Mutating a minibinder against 8-oxo-dGTP diphosphatase

The target is 8-oxo-dGTP diphosphatase from a Gammaproteobacteria bacterium.

Target sequence: MQVVAGILQDADARYLITDRANAKSMQDFWEFPGGKLMQGESTADALSRELNEELGIRITAFEHFFSLEHDYPDIRVAIEFFLVGEWQGKPSGVEGQSLQWVSVDDLGESKLLPADQPLVEALRRR

Starting binder, the first template: MEEEEERTIDLEFGGSRIRITIPPRVTNEEDFELMRYMLERAAREEDLSFLPPLLRRLSPRSRDLFLLIMYPLFRLRAAQQ

Co-folded model of the target and the binder:
């Protein structure tokens, strides 16, 4: 299964995350908007379509940033993460989701808190 | 030598295998190797207090990359528990 995700970066080097508290599967990226490729769809087209559907924007500049492949017992999921630096329109929660713009420091300290982690404690210890 | 291979990190995470691939244009080799070490340790250790000094050794771009990779990994791990 192939999935694309967009990491939107604004002029202040903050990143857009969404609150998808009702997510039930791997194709629902918990904190970055995106979705599953349609049959015969390129990753670029899928990214543009998904971000338009979820945020109401038209992306104009993006690049592949990293990929993540996860082997579950029954399925292999491949996720292509794109860094999106330019778009037209104002991102909004078209599907009713909440949006937040966070610095990478905030991601490392605050947005990992729902997972109750050692990473937050390690970041605070020095 | 004419083209750089993609930089790949293989992790074992909660009984699952995860492969992370980073295009060579996104990070340099020195930062990639440090990030690989950090991710491999973070995937198998519960005490992550080793991370802050190593994060400071990464370039700003690679530090952002590391944290942006870690974020979805930790969300996935938490969702499985």
């Amino acid at each position: 299964m192939q999935v694309v995700a967009g990491i939107l970066q604004d002029a202040d080097a903050r990143y857009l995350i969404t609150d998808r508290a009702n997510a039930k599967s791997m194709q629902d990226f918990w904190e970055f908007p995106g979705g599953k490729l349609m049959q015969g769809e390129s990753t670029a087209d899928a990214l543009s379509r998904e971000l338009n559907e979820e945020l109401g924007i038209r992306i104009t500049a993006f690049e592949h940033f990293f990929s993540l492949e996860h082997d579950y017992p029954d399925i292999r999921v491949a996720i292509e993460f794109f860094l999106v630096g330019e778009w037209q329109g104002k991102p909004s929660g078209v599907e009713g989701q909440s949006l937040q713009w966070v610095s990478v420091d905030d991601l490392g300290e605050s947005k990992l808190l729902p997972a109750d982690q050692p990473l937050v404690e390690a970041l605070r210890r020095r | 030598m004419e083209e750089e291979e993609e930089r790949t990190i293989d992790l074992e995470f909660g009984g699952s295998r995860i492969r992370i691939t980073i295009p060579p244009r996104v990070t340099n080799e020195e930062d990639f190797e440090l990030m690989r070490y950090m991710l491999e340790r973070a995937a198998r250790e519960e005490d992550l207090s080793f991370l802050p000094p190593l994060l400071r050794r990464l370039s700003p771009r690679s530090r952002d990359l590391f944290l942006l990779i870690m974020y979805p990994l930790f969300r996935l791990r938490a969702a499985q528990q």

Every structure and outcome here is a computed view of the interface, and none comes from a laboratory measurement.

1. Q: What does Glu30→Arg + Arg75→Gly do to the binder? A: Computed binding stays about level. Position 30 makes no lasting target contact in either form. In helix 3, Arg75 forms a salt bridge with target Glu31, whereas glycine only grazes target Leu113. The bridge therefore seems dispensable. The template stays, as it does unless a mutant comes out ahead.

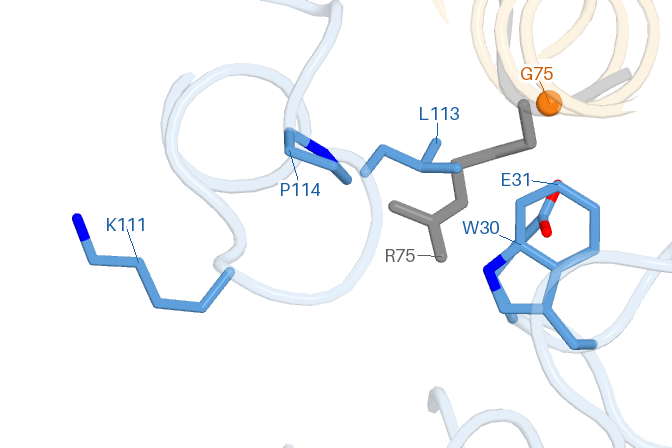
Arg75→Gly near target Glu31 and Leu113, with the old side chain gray, the new one orange and target residues blue. Each close-up shows one of several predicted models, with close polar atoms joined by dashes; the text counts only contacts that most of the models share.

2. Q: How does Leu76→Arg + Ala79→Met fare? A: The calculation has no clear preference. Leu76 hardly reaches the target, while arginine lies against target Phe29 and Trp30 and hydrogen-bonds to its His70 and Tyr72. Residue 79 trades target Trp30 for Phe29. The cost of immobilizing two long, flexible side chains may cancel what the added contacts offer.

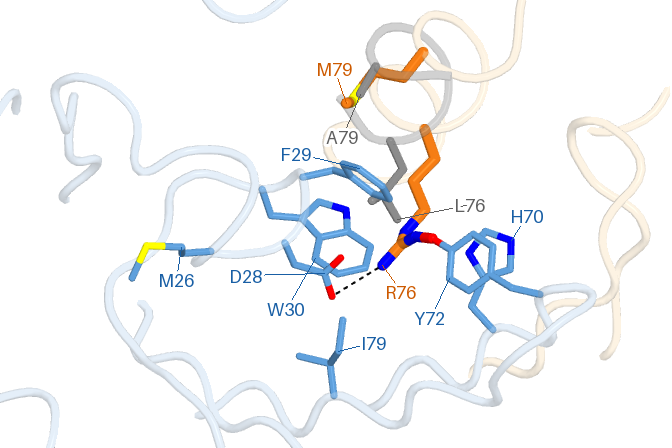
Leu76→Arg + Ala79→Met beside target Phe29, Trp30, His70 and Tyr72.

3. Q: What about Leu48→Arg + Leu76→Ala? A: The mutant ties with the template in the prediction. Loop residue Leu48 rests on target Pro118 and Leu119, but arginine merely brushes target Asp116. Ala76 gives up leucine's faint contacts, and binder Tyr71 gains a hydrogen bond to the backbone of target Trp30. Neither leucine appears essential here.

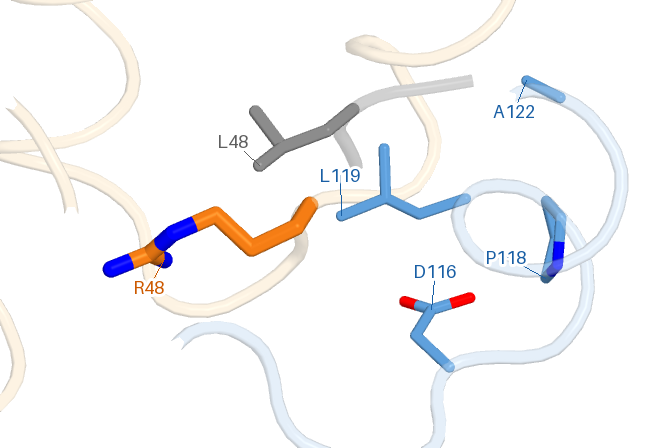
Leu48→Arg near target Asp116, Pro118 and Leu119.

4. Q: What follows from Arg75→Gln + Gln80→Leu? A: The modelled interface is about as good as before. Gln75 replaces the salt bridge to target Glu31 with a hydrogen bond to the backbone of target Trp30, and Leu80 settles against target Tyr72, which glutamine only skims. Again, position 75 seems to manage without a charge.

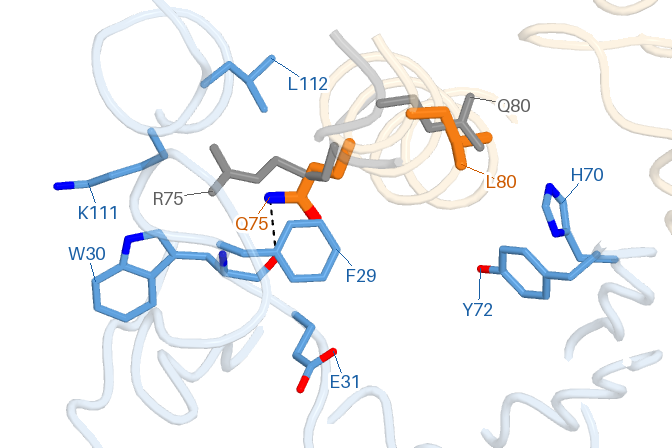
Arg75→Gln + Gln80→Leu with target Trp30, Glu31 and Tyr72.

5. Q: Where does Leu65→Phe + Leu76→Pro land? A: It comes out far behind in the prediction. Binder residue 65 still meets target Phe65 and Phe66, and Pro76 reaches target Phe29, but the binder shifts and its Asp64 loses a hydrogen bond to target Tyr15. Since arginine and alanine are tolerated at 76, a plausible cause is that proline, lacking a backbone NH, distorts helix 3. Crowding by the new phenylalanine could also contribute.

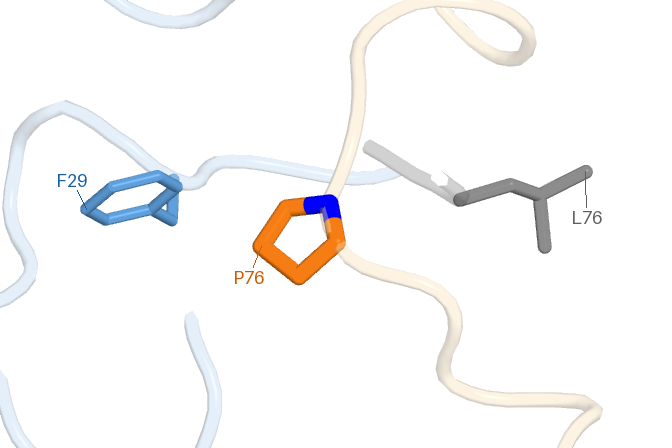
Leu76→Pro near target Phe29, with the old binder laid onto the new pose.

6. Q: How does the calculation treat Ser49→Tyr + Leu68→Met? A: The pair is disfavored. Tyr49 leans on target Ala122 and Arg125, which serine scarcely reaches. Binder Leu68 sits in a hydrophobic patch formed by the target's Ile7, Tyr15, Phe32 and Phe65; methionine loses the first and last of these and picks up target Phe66. An unbranched chain may fill this patch less snugly, though the tyrosine's effect cannot be separated out.

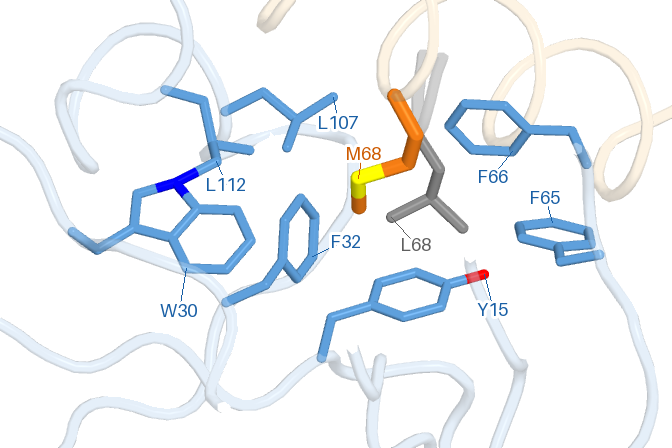
Leu68→Met among target Tyr15, Phe32, Phe65 and Phe66.

7. Q: What happens with Ile20→Gly + Leu55→Ile? A: Computed binding goes down sharply. Both positions make only glancing contacts, with 20 moving from target Ser67 to Phe66 and 55 from target Leu123 to Leu119, so these explain little. The binder does change its placement, which may reflect a disturbed fold. Glycine could loosen strand 2, which pairs with a target strand, and β-branched isoleucine could sit poorly in helix 2.

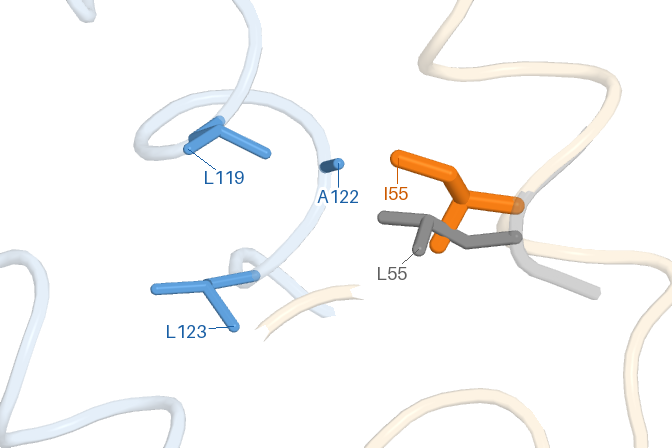
Leu55→Ile near target Leu119, Ala122 and Leu123.

8. Q: And Asp47→Ser + Tyr71→Phe? A: The modelled interface improves. Position 47 has no stable target contact before or after. Tyr71 lies against target Leu107 and Leu112; phenylalanine keeps both and adds the target's Ile17, Trp30, Glu31 and Phe32. Without a hydroxyl that is costly to bury, the ring probably nestles better into this largely nonpolar pocket, although neither mutation is tested alone. Both are carried forward in the new template.

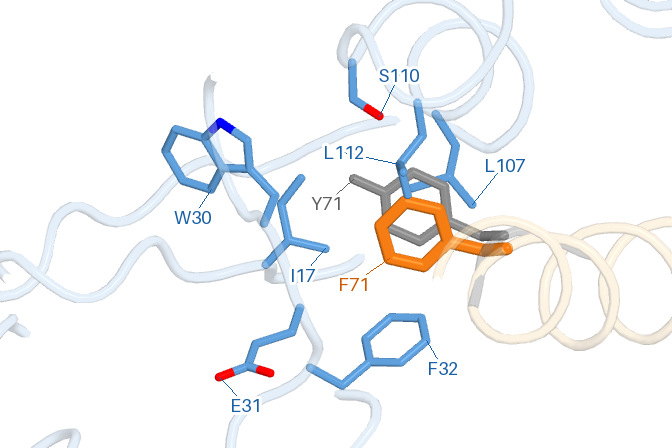
Tyr71→Phe among target Ile17, Trp30, Phe32, Leu107 and Leu112.

9. Q: What comes of Arg17→Pro + Ile18→Thr? A: The prediction hardly moves. Pro17 preserves the backbone hydrogen bond to target Asp71, presumably through its carbonyl, and also rests against that residue. Thr18 hydrogen-bonds to target His70 where isoleucine made a nonpolar contact. This end of strand 2 seems tolerant while the backbones stay paired.

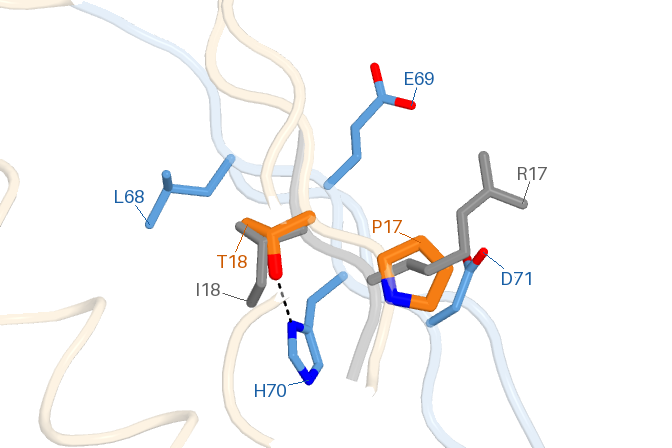
Arg17→Pro + Ile18→Thr alongside target His70 and Asp71.

10. Q: How does Phe13→Trp + Leu68→Ile compare with the template? A: They are computed to be about equal. Neither residue at 13 engages the target. Ile68 retains leucine's contacts with target Ile7, Tyr15 and Phe32 and adds target Phe66, suggesting that this patch accepts another branched aliphatic side chain of the same size.

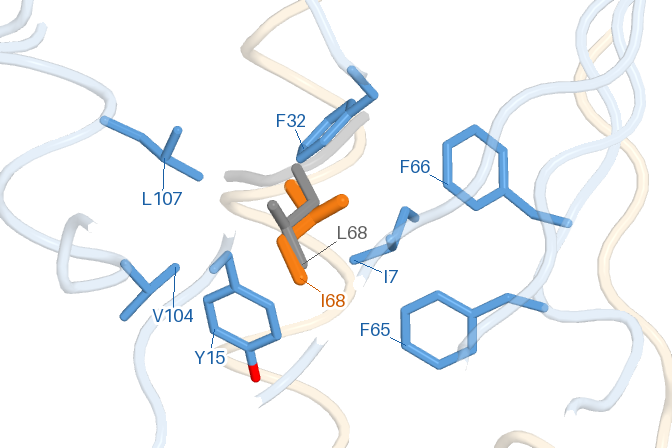
Leu68→Ile among target Ile7, Tyr15, Phe32 and Phe66.

11. Q: What is the effect of Leu48→Met + Arg56→Asp? A: Computed binding is essentially unchanged. Met48 holds on to target Leu119 but lets go of target Pro118. Asp56 forms a salt bridge with target Arg126, where arginine had no steady partner. The changes may offset each other, or the bridge may be worth little, as is common when water competes for the charges.

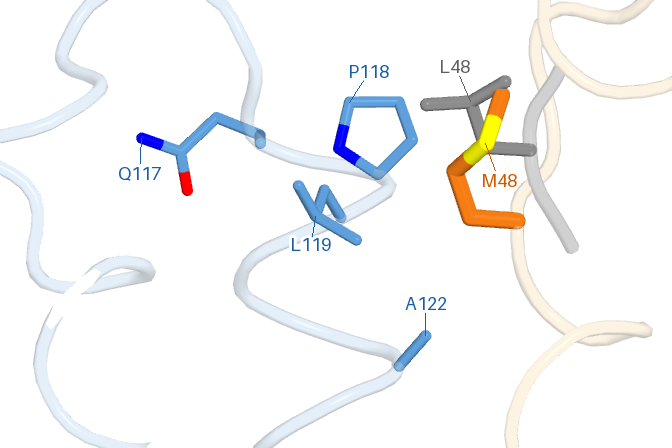
Leu48→Met beside target Pro118 and Leu119.

12. Q: What does Phe74→Tyr + Arg75→Lys bring? A: It is neither favored nor disfavored by the calculation. Tyr74 presses on target Pro118 and Leu119, where phenylalanine's contacts were slight. Lys75 meets target Glu31 instead of arginine's partners on the target, Phe29, Leu112 and the Trp30 backbone. Meanwhile binder Phe71 loses target Ile17 and Trp30, so contacts appear to be redistributed without net benefit.

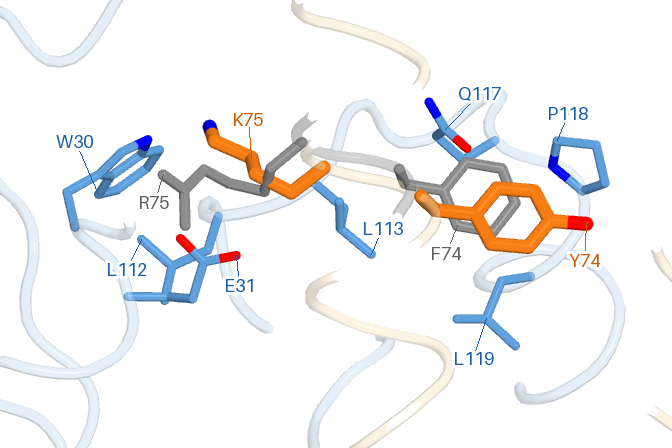
Phe74→Tyr + Arg75→Lys with target Trp30, Glu31, Pro118 and Leu119.

13. Q: How about Glu46→Pro + Pro72→Val? A: This mutant comes out ahead in the prediction. Pro46 lightly touches target Pro118, where glutamate had no lasting contact. Pro72 rests on target Leu68 and Phe81, while valine sits against target Phe32 and Phe81. Binder Ile18 and Leu76 now reach target Leu68, and binder Arg63 forms a salt bridge with target Asp105. Valine may regularize helix 3 by restoring a backbone NH, and proline may stiffen the loop at 46, but their shares are unknown. Both mutations join the template.

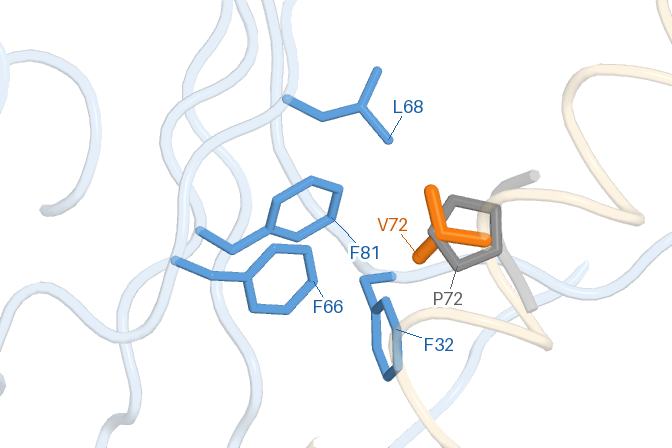
Pro72→Val near target Phe32, Leu68 and Phe81.

14. Q: Where does Arg56→Met + Leu68→Tyr leave the binder? A: The modelled interface deteriorates severely. Position 56 stays clear of the target. Binder Leu68 contacts target Tyr15 and Val104 in this template, whereas tyrosine meets target Ile7, Tyr15 and Phe32. Binder Arg63 loses its salt bridge, and binder Asp64 no longer leans on target Tyr15. A bulky ring with a polar tip may pry this stretch of helix away, which would fit the tolerance for isoleucine, though Met56 cannot be excluded.

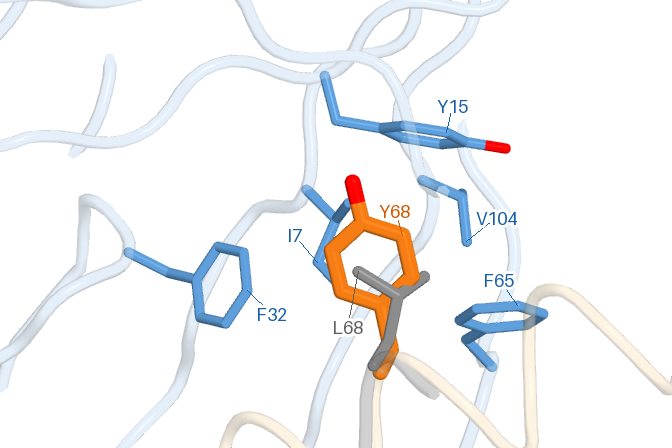
Leu68→Tyr among target Ile7, Tyr15, Phe32 and Val104.

15. Q: What results from Arg19→Lys + Ile22→Val? A: The calculation gives a draw. Lys19 keeps the backbone hydrogen bond to target Glu69 and also lies against that residue. Val22, like isoleucine, only skims target Phe65 and Phe66. These conservative changes apparently leave the strand pairing intact.

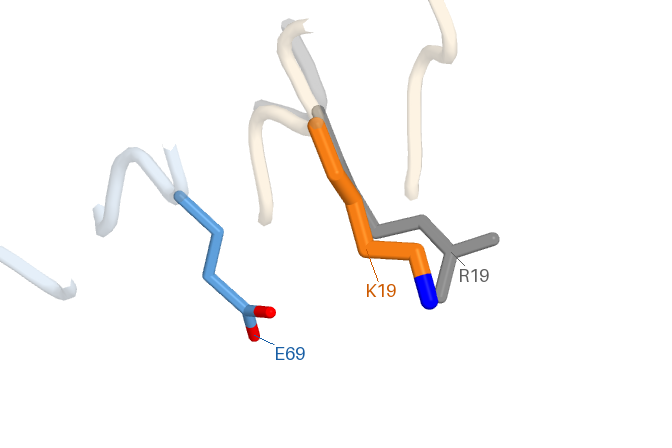
Arg19→Lys beside target Glu69.

16. Q: How does Arg17→Asn + Ala78→Met turn out? A: Predicted binding holds steady. Asn17 maintains the backbone bond to target Asp71, and Met78 reaches target Pro114, which alanine does not. That added contact may be too peripheral to matter.

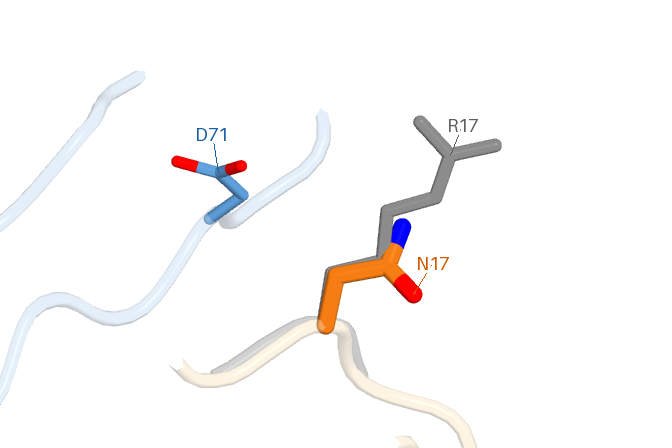
Arg17→Asn beside target Asp71.

17. Q: What does the calculation make of Arg17→Tyr + Phe74→Glu? A: It places the mutant roughly even with the template. Tyr17 bonds to the backbone of target Asp71, as arginine, proline and asparagine do. Glu74 exchanges phenylalanine's contact with target Leu119 for a hydrogen bond to target Gln117, suggesting a rim position open to either polar or nonpolar chemistry.

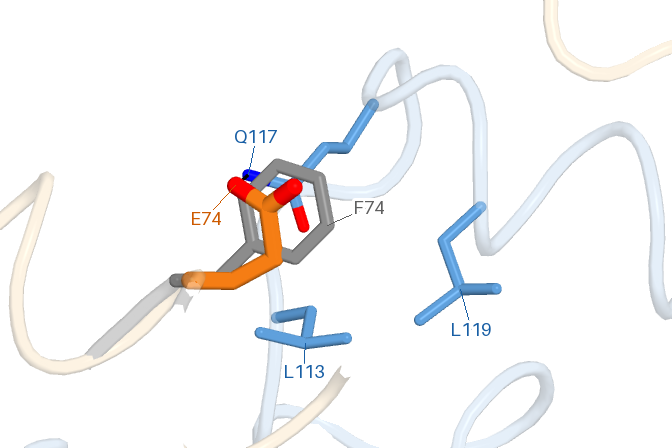
Phe74→Glu near target Gln117 and Leu119.

The best design overall is mutant 13, which carries Glu46→Pro + Asp47→Ser + Tyr71→Phe + Pro72→Val. It comes out ahead of the starting binder in the prediction, and its interface is modelled with confidence.

Final sequence: MEEEEERTIDLEFGGSRIRITIPPRVTNEEDFELMRYMLERAAREPSLSFLPPLLRRLSPRSRDLFLLIMFVLFRLRAAQQ

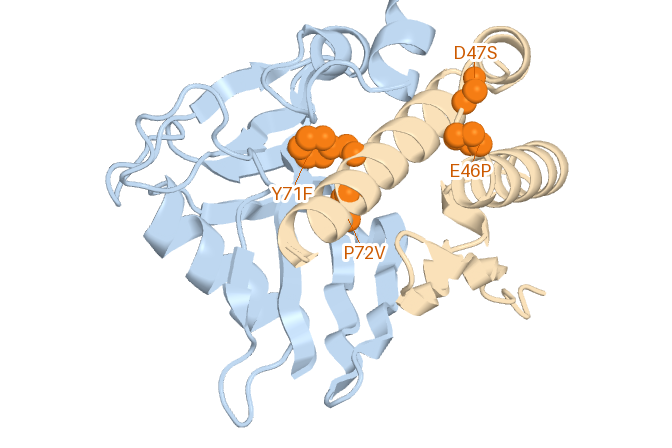
The final complex, with the target pale blue, the binder pale orange and side chains that differ from the start as orange spheres.

What, then, does this target want from a binder? The predictions favor a paired strand beside a helix with a hydrophobic face. Binder residues 17, 19 and 21 bond through their backbones to target Asp71, Glu69 and Ser67, with wide freedom of side chain at 17, while binder Ile18 and Ile20 cover target Leu68. On helix 3, the favored arrangement has leucine at 65 against target Phe65 and Phe66, leucine or isoleucine at 68 by target Tyr15, phenylalanine at 71 among target Phe32, Leu107 and Leu112, and valine at 72 against target Phe81. Beside this face, binder Arg63 and Asp64 make polar links to target Asp105 and Tyr15.

Extra contacts at binder positions 56, 74 to 76 and 78 to 80 bring no clear computed gain. The calculation disfavors mutants carrying methionine or tyrosine at 68, phenylalanine at 65 with proline at 76, or glycine at 20 with isoleucine at 55. Because the mutations come in pairs, each single-residue preference is an inference, but together the predictions favor an undisturbed strand and helix presenting nonpolar side chains sized to their pockets.